# Interface mutations in a nanobody against a DUF2789 protein

The site on this DUF2789 domain-containing protein from Pseudomonadota posed a mixed chemical problem. Its largely helical surface placed aromatic and aliphatic side chains beside carboxylates and amides, so a binder had to cover nonpolar groups without leaving their polar neighbours short of hydrogen-bond partners. All structures and outcomes here were computed, and none was checked by experiment.

Target sequence: MNTTQPHFAALFAQLGLPDDDQSIAEFLHKHRSMAQDMRLAEAPYWSASQAAFLREALSQDAEWALVVDQLSKALEAPEASRP

Starting nanobody (VHH) sequence: EVQLVESGGGLVQPGGSLRLSCAASGFTFLLYFMYWVRQAPGKGLEWVATINALGLNTYYVDSVKGRFTISRDNAKKSLYLQMNSLRAEDTAVYYCARPKSSLSSSYEFSGDKYYRGQGTLVTVSS

This is the structural model for those sequences.
Amino acid sequence: MNTTQPHFAALFAQLGLPDDDQSIAEFLHKHRSMAQDMRLAEAPYWSASQAAFLREALSQDAEWALVVDQLSKALEAPEASRP
Amino acid sequence: EVQLVESGGGLVQPGGSLRLSCAASGFTFLLYFMYWVRQAPGKGLEWVATINALGLNTYYVDSVKGRFTISRDNAKKSLYLQMNSLRAEDTAVYYCARPKSSLSSSYEFSGDKYYRGQGTLVTVSS
């Protein structure tokens, strides 16, 4: 049932966030209206440490970069599903 | 090359305290869960504690809860274990461990897929 990258739970665990499927879905819903031209690590809701993790993951680790990019895509506002 | 170097072990009386350190190099320390494991004389490896990359979530084997604290300093690429209220059964060689995959998210120690250092001996004895 998970339409997200299978490693989202791993990413949320590293960021210190609740990592069960419901909590991830609630996070995506809460922040989904993030502007499409904003880089994920620049979003205002990350702590400095969380932002640093996201930047290092994108620059230093190809597998994490894919997971972080998919989180960014999941947070973009989808045209068809907006209420 | 992945390197993990433990230090801070020694002889301590029951009820005493020690702080172990682990210096990490050769990998992007910030991206990994880190573990402490230990091996008592004549026994297998036992998982002790786990910490997530940001140091926000910590997990402990029941026998050390309330007595041991895992922490990390990502700027110094260092992992720590503060051990209080030490008991004779805590006598062991303590190892700092990193999972082989950066994508590991398990707070539970999951088998033998990790790197570890040479260890530091902790002896709790009168």
């Amino acid at each position: 049932m998970n339409t997200t990258q299978p490693h989202f739970a791993a990413l949320f665990a590293q960021l210190g966030l609740p990592d069960d499927d419901q909590s991830i879905a609630e996070f995506l819903h809460k922040h989904r209206s993030m502007a499409q031209d904003m880089r994920l690590a620049e979003a205002p809701y990350w702590s400095a440490s969380q932002a640093a993790f996201l930047r290092e993951a994108l620059s230093q680790d190809a597998e994490w970069a894919l997971v972080v990019d998919q989180l960014s895509k999941a947070l973009e506002a989808p045209e068809a599903s907006r209420p | 090359e992945v390197q993990l170097v433990e230090s801070g072990g020694g002889l301590v009386q029951p009820g005493g305290s020690l702080r172990l350190s682990c210096a990490a190099s050769g990998f992007t320390f910030l991206l990994y869960f880190m573990y402490w494991v230990r091996q008592a004389p004549g026994k297998g490896l036992e998982w002790v504690a786990t910490i997530n990359a940001l140091g926000l979530n910590t997990y402990y084997v029941d026998s050390v809860k309330g007595r041991f604290t895992i922490s990390r300093d990502n700027a110094k690429k260092s992992l720590y274990l503060q051990m209080n209220s030490l008991r004779a059964e805590d006598t062991a060689v303590y190892y700092c461990a990193r999972p082989k995959s950066s994508l590991s998210s398990s707070y539970e120690f999951s088998g033998d897929k990790y790197y570890r250092g040479q260890g530091t001996l902790v002896t709790v004895s009168s």

Residues are numbered sequentially along each chain, without an antibody scheme, and belong to the nanobody unless assigned to the target. Each mutant was made from, and compared with, the best design up to that point, called the parent.

## F33A, N57R and S102R

Computed binding went up with F33A, N57R and S102R, and this mutant became the parent. In CDR3, S102 had hydrogen-bonded to target D61 and W64, whereas arginine lay against W64 and formed salt bridges with target D61 and E63. In CDR2, R57 replaced a marginal contact with a salt bridge to target D19 and a hydrogen bond to the backbone of target L17. In CDR1, A33 gave up most of the ring's contact with target A13 and Q14. The new charge pairs may have helped, but no mutation was isolated.

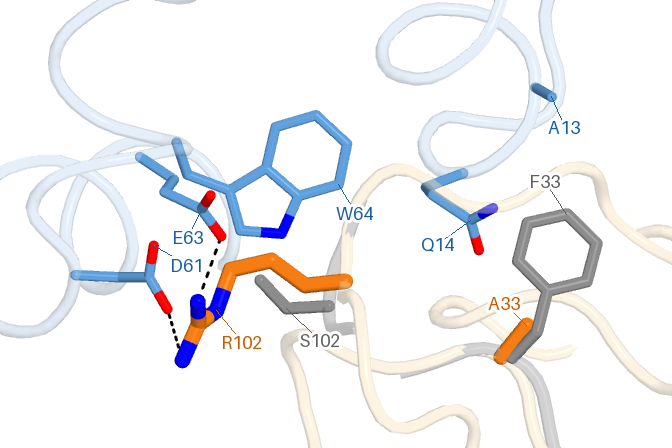
S102R and F33A beside target A13, Q14, D61, E63 and W64, with old side chains gray, new ones orange and target residues blue. These views use one predicted model apiece and draw its polar contacts as dashes; some don't hold up in repeat predictions, and the text doesn't count them.

## L31F, S104P and E108G

Together, L31F, S104P and E108G were predicted to be severely damaging, and the mutant could not be placed reliably on the target. L31 had nestled among target F53, E56, A57, D61 and W64, while S104 and E108 had made little or no contact. A bulkier ring may have crowded that patch, or proline and glycine may have altered the shape of CDR3.

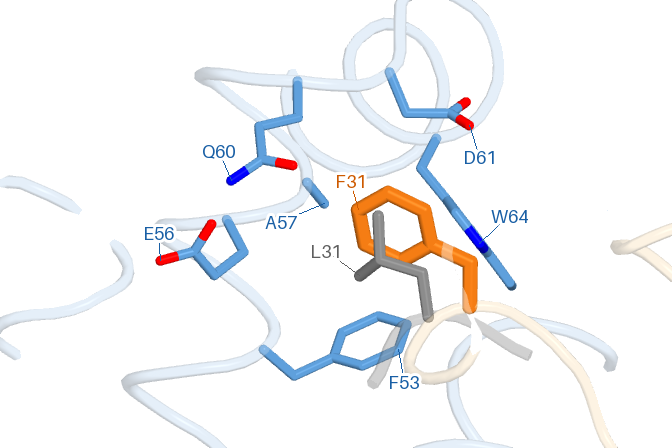
L31F among target F53, E56, A57 and W64.

## R102P

R102P alone scored above the parent and was carried forward. Proline surrendered both salt bridges but stayed against target W64, while L103 gained contact with target V67 and T28 with target Q60. The charge pairs at position 102 were therefore dispensable, and a compact ring may have seated the loop better than a long, flexible chain.

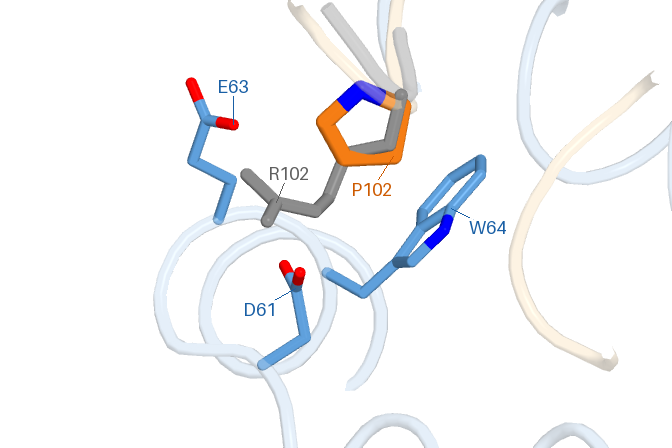
R102P beside target D61, E63 and W64.

## R57N, P102H and S105I

Predicted binding was stronger with R57N, P102H and S105I, making this mutant the parent. Where proline had only rested on target W64, histidine contacted target D61, E63 and W64, with hydrogen bonds to D61 and W64 and a backbone hydrogen bond to E63. Neighbouring S101 also bonded to target E63. The return to N57 removed the salt bridge with target D19, and I105 made no lasting contact. Histidine, which combines a flat ring with hydrogen-bonding nitrogens, was the likeliest contributor, although the three mutations were not separated.

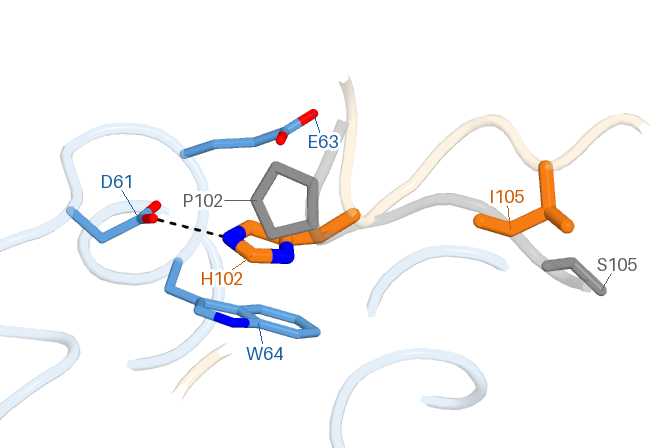
P102H and S105I, shown with target D61, E63 and W64.

## L30D, L31F and S101G

The mutant carrying L30D, L31F and S101G scored far below the parent and gave no dependable model of the complex. Both leucines had lain against target F53 and E56, and S101 had bonded to target E63. A carboxylate near target E56, extra bulk at position 31 and loss of the serine hydroxyl were all plausible causes.

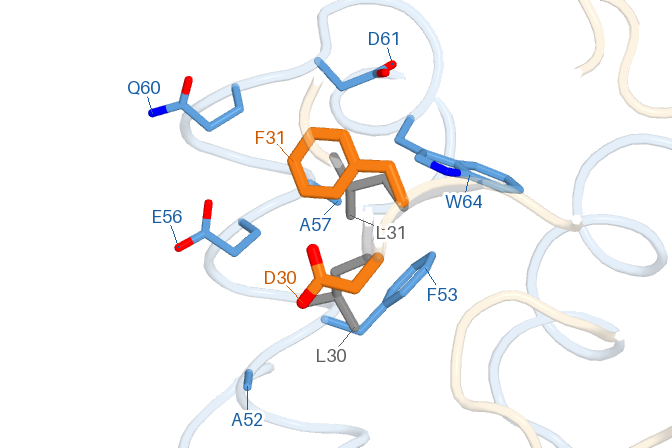
L31F and L30D near target F53, E56 and W64, with the mutant superimposed on the earlier design's pose.

## L30H, Y32F and N52Y

With L30H, Y32F and N52Y, computed binding went down. H30 hydrogen-bonded to target E56 but lost the leucine's contact with target F53. Y52 covered target A13 and Q14 without the hydrogen bonds that asparagine had made to their backbone. Position 32 remained peripheral, and L31 lost packing against target D61 and W64. The new contacts apparently did not repay these losses.

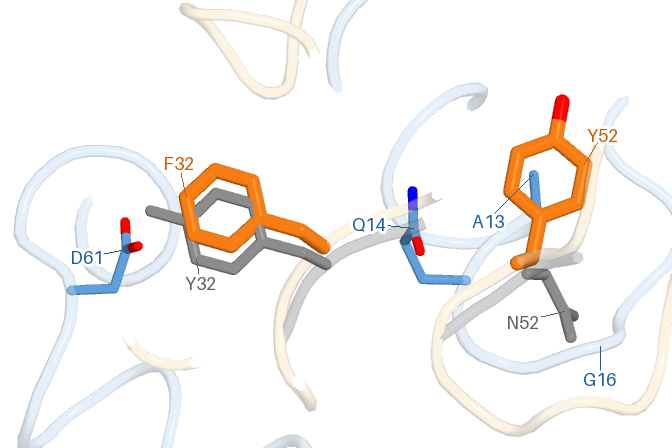
N52Y and Y32F with target A13, Q14, G16 and D61.

## H102K

The single mutation H102K made predicted binding much weaker. Lysine still touched target D61, E63 and W64 and formed salt bridges with both acids, but the histidine's hydrogen bonds were gone. This suggested that well-oriented hydrogen bonds mattered more here than complementary charge, perhaps because a flexible, charged side chain is costly to immobilize and strip of water.

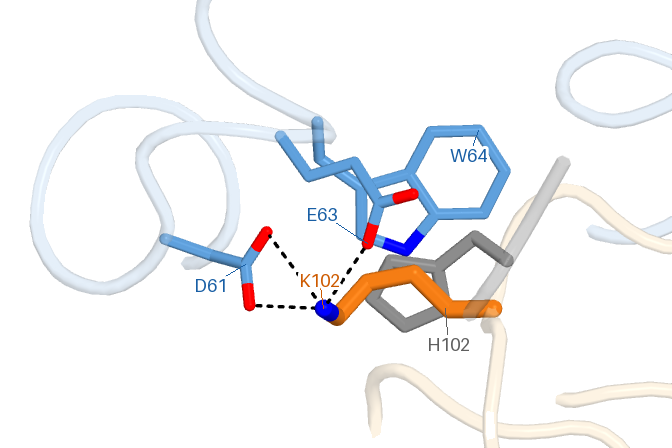
H102K next to target D61, E63 and W64.

## T28K, A33H and H102Y

Computed binding fell sharply with T28K, A33H and H102Y. K28 gained contact with target E56, and H33 hydrogen-bonded to target Q14. Tyrosine kept a hydrogen bond to target D61 and lay against target W64, but both position 102 and S101 lost their hold on target E63. The longer ring probably fitted this polar network poorly, though the other mutations may have contributed.

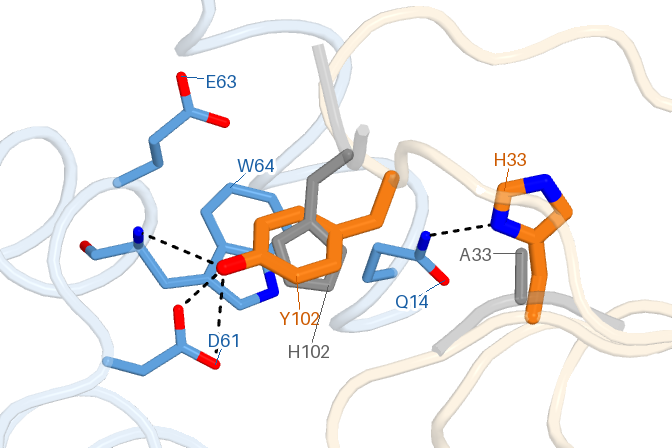
H102Y and A33H with target Q14, D61, E63 and W64.

## Y32F, N57D and H102W

The combination of Y32F, N57D and H102W was predicted to be highly damaging. Tryptophan reached target A10 and V67, but left target D61 and made none of the histidine's hydrogen bonds. F32 and D57 only grazed the target, like their predecessors. Added nonpolar surface at position 102 seemed a poor substitute for polar partners.

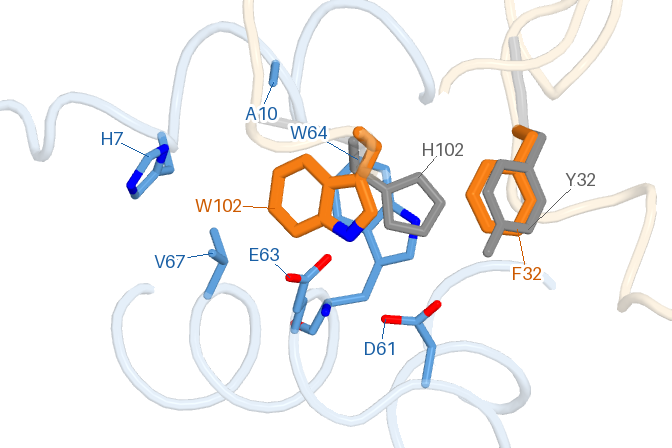
H102W and Y32F with target A10, D61, E63, W64 and V67.

## L31F, S101G and H102R

L31F, S101G and H102R gave a mutant that scored well below the parent. F31 extended to target Q60, while A53 lost contact with target F53, hinting that the larger ring displaced CDR2. Arginine formed a salt bridge with target E63, but the hydrogen bonds from positions 101 and 102 disappeared.

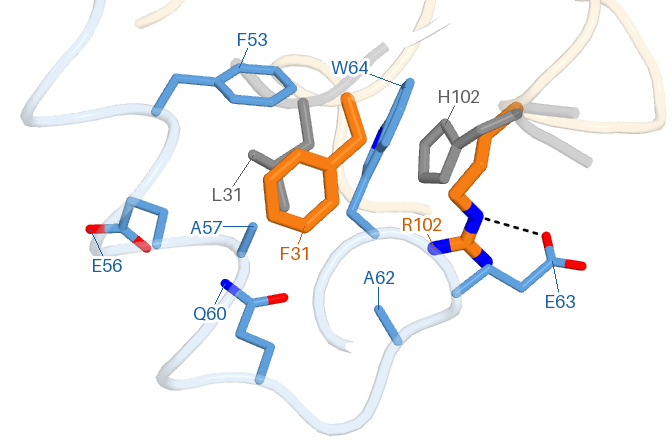
L31F and H102R near target F53, Q60, E63 and W64.

## L31F, P99D and H102P

Predicted binding was far weaker after L31F, P99D and H102P. F31 again reached target Q60, and A53 again parted from target F53. Position 99 had no stable contact before or after. P102 touched target E63 and W64, but proline cannot donate hydrogen bonds, so a residue that had outscored arginine may still have been a poor replacement for histidine.

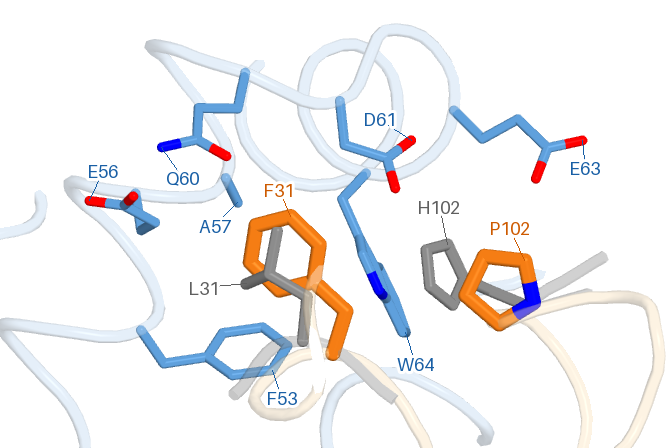
L31F and H102P beside target F53, Q60, D61, E63 and W64.

## L31V, A53H and H102I

A large drop in computed binding followed L31V, A53H and H102I, and no trustworthy bound arrangement emerged. In the parent, A53 had sat against target Q14 and F53, where histidine may have been too large. Isoleucine also lacked the side-chain nitrogens of H102. Without modelled contacts, the part played by each mutation remained unresolved.

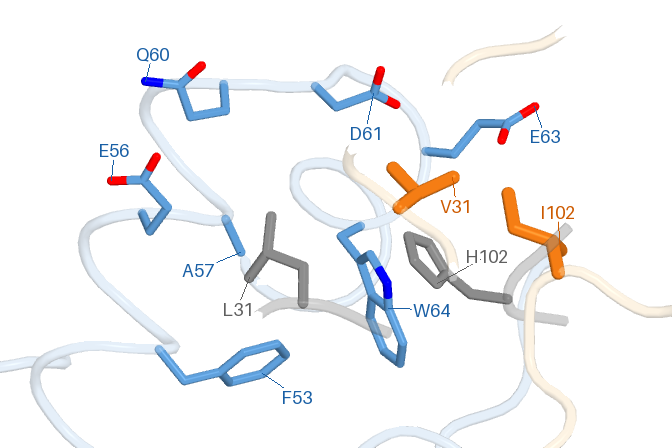
H102I and L31V with target F53, E56, D61, E63 and W64.

## L31F, Y32H and H102R

Introducing L31F, Y32H and H102R was predicted to be very damaging. F31 added contact with target Q60 as A53 lost target F53, and H32 merely brushed target Q14. Arginine paired with target D61 and E63, but the hydrogen bonds of H102 and S101 were absent. Either disturbed region could have accounted for the decline.

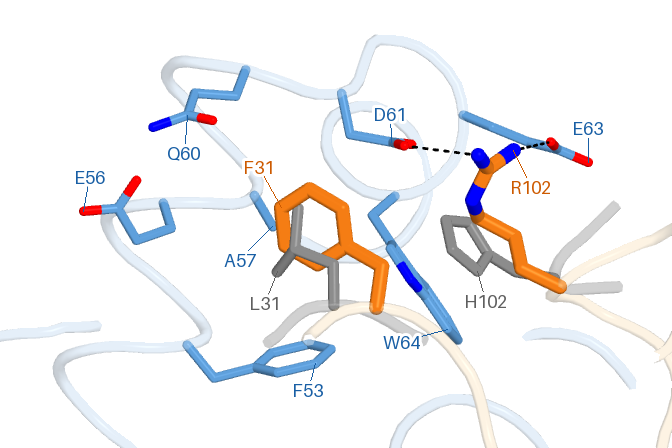
L31F and H102R among target F53, Q60, D61, E63 and W64.

## L30I, Y32A and N52S

The mutant with L30I, Y32A and N52S scored below the parent. I30 retained target E56 but not F53, and A32 lost the tyrosine's faint contacts. S52 touched target Q14 without bonding to the backbone there or at target A13, although N57 picked up a bond to the latter. Serine may have been too short to replace the amide. As in the mutant containing L30H and N52Y, the losses at positions 30 and 52 could not be weighed separately.

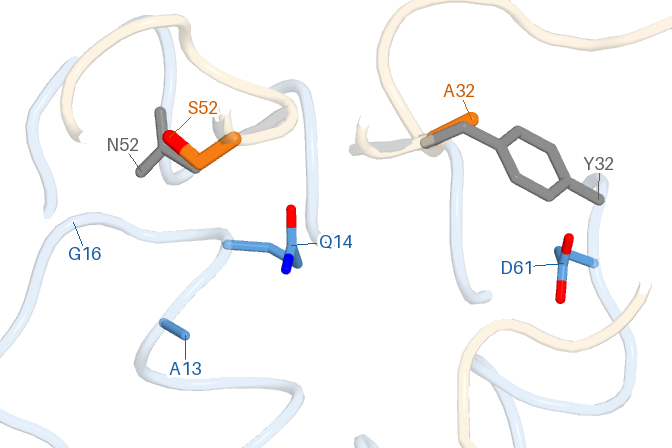
N52S and Y32A near target A13, Q14, G16 and D61.

## L31F, H102A and E108Y

Computed binding went down steeply with L31F, H102A and E108Y. Alanine kept the backbone hydrogen bond to target E63 and contact with target W64, but made no side-chain hydrogen bonds. F31 spread to target Q60 and A62, A53 once more lost target F53, and position 108 stayed off the interface. The changes at positions 31 and 102 were thus the more likely causes.

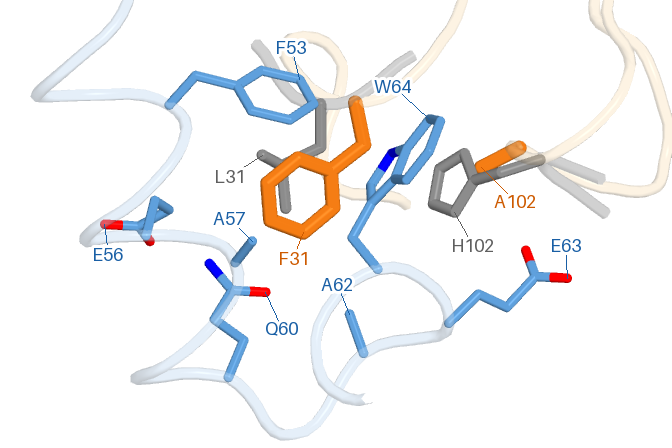
L31F and H102A with target F53, Q60, A62, E63 and W64.

## H102R

On its own, H102R scored far below the parent. Arginine contacted the same target residues, D61, E63 and W64, but salt bridges replaced the histidine's hydrogen bonds, and S101 lost its bond to target E63. The result echoed H102K and supported a preference for histidine's geometry over a long cation.

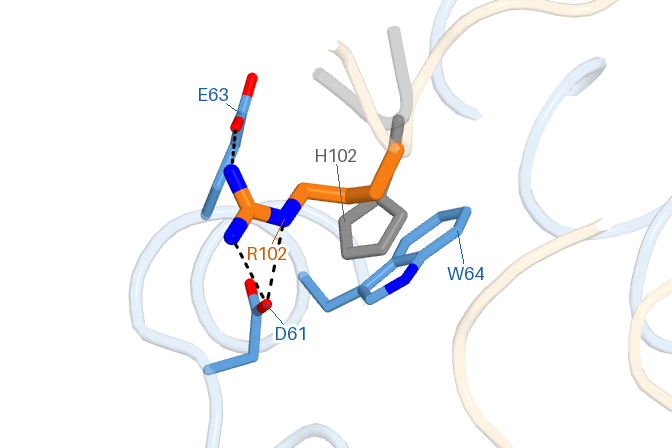
H102R alongside target D61, E63 and W64.

## A33Y, H102S and E108Y

A33Y, H102S and E108Y left predicted binding much weaker. Serine hydrogen-bonded to target D61 and W64, as histidine had, but did not engage target E63. Y33 pressed against target Q14 while N52 lost its packing there, and Y108 made no persistent contact. Those hydrogen bonds at position 102 may have been insufficient without the ring, or bulk at position 33 may have interfered with CDR2.

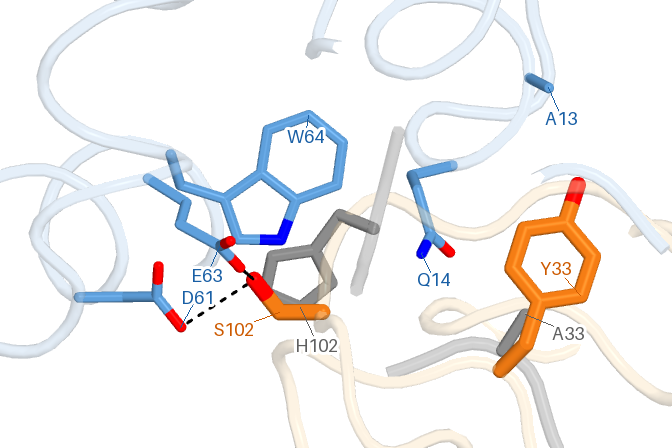
H102S and A33Y beside target A13, Q14, D61, E63 and W64.

## L54I

L54I was predicted to be tolerated, scoring about level with the parent, which was retained. Isoleucine preserved contact with target L15, S49 and F53, lost target Q50, and added a hydrogen bond between its backbone and that of target Q14. Either aliphatic isomer appeared able to cover this patch.

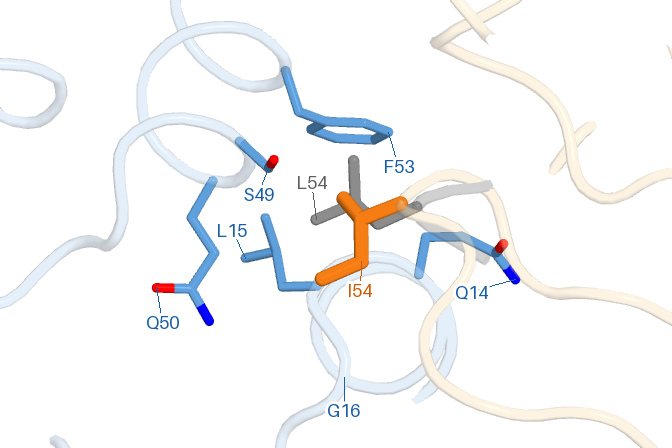
L54I among target Q14, L15, S49, Q50 and F53.

## L31V

Computed binding was essentially unchanged by L31V, and the mutation was not carried forward. Valine kept the leucine's contacts with target F53, E56, A57, D61 and W64, including the backbone hydrogen bond to W64. This tolerance suggested that A53H, H102I or both had driven the earlier loss in the mutant containing L31V.

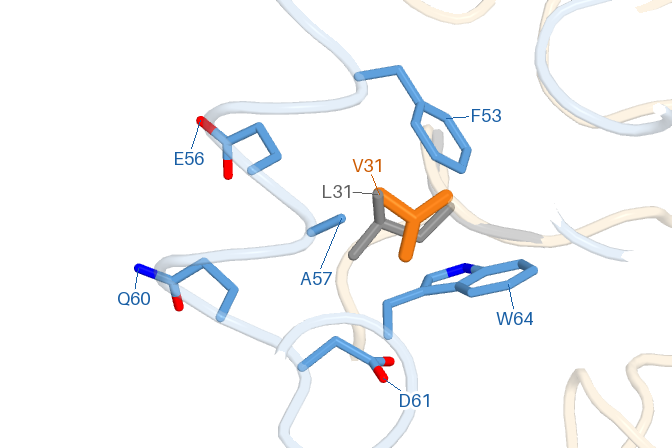
L31V with target F53, E56, A57, D61 and W64.

## The design with F33A, S102H and S105I

The best design overall was the mutant produced by R57N, P102H and S105I. It differed from the starting nanobody by F33A, S102H and S105I, since position 57 had reverted. Its predicted binding was far stronger than at the start, and its interface was modelled with confidence.

Final sequence: EVQLVESGGGLVQPGGSLRLSCAASGFTFLLYAMYWVRQAPGKGLEWVATINALGLNTYYVDSVKGRFTISRDNAKKSLYLQMNSLRAEDTAVYYCARPKSHLSISYEFSGDKYYRGQGTLVTVSS

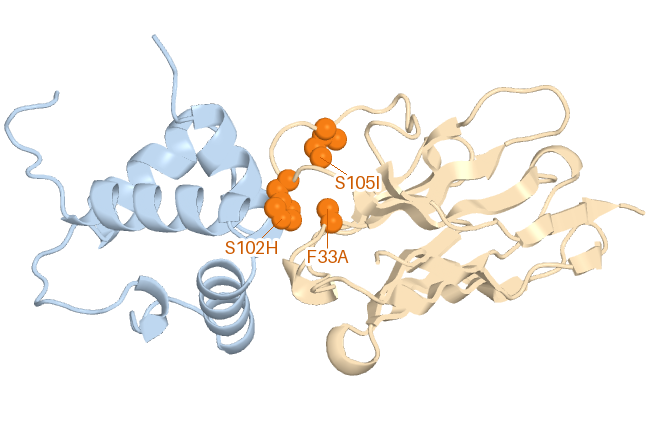
The whole final complex, with the target pale blue, the nanobody pale orange and side chains that differ from the start as orange spheres.

## What the predictions favored

The clearest preference was for histidine at position 102, where it both packed and hydrogen-bonded among target D61, E63 and W64. It was flanked by the S101 hydroxyl, bonded to target E63, and by L103 against target H7, E63 and V67. Lysine and arginine at 102 were each predicted to be severely damaging despite their salt bridges. Other replacements for histidine also fared badly, but always alongside further mutations.

Around target F53, the predictions favored aliphatic side chains of modest size: L30, leucine or valine at 31, A53, and leucine or isoleucine at 54. Phenylalanine at 31 was never tested alone, but every mutant carrying it scored far below its parent. At target A13 and Q14, the N52 amide supplied hydrogen bonds to the backbone that neither tyrosine nor serine reproduced. The individual value of A33 and I105 was not established.

Overall, the predictions favored compact nonpolar contacts bordered by well-placed hydrogen bonds. They argued against long cations at 102 and, less directly, against added bulk at 31, 33 or 53 and against replacing L30 or N52.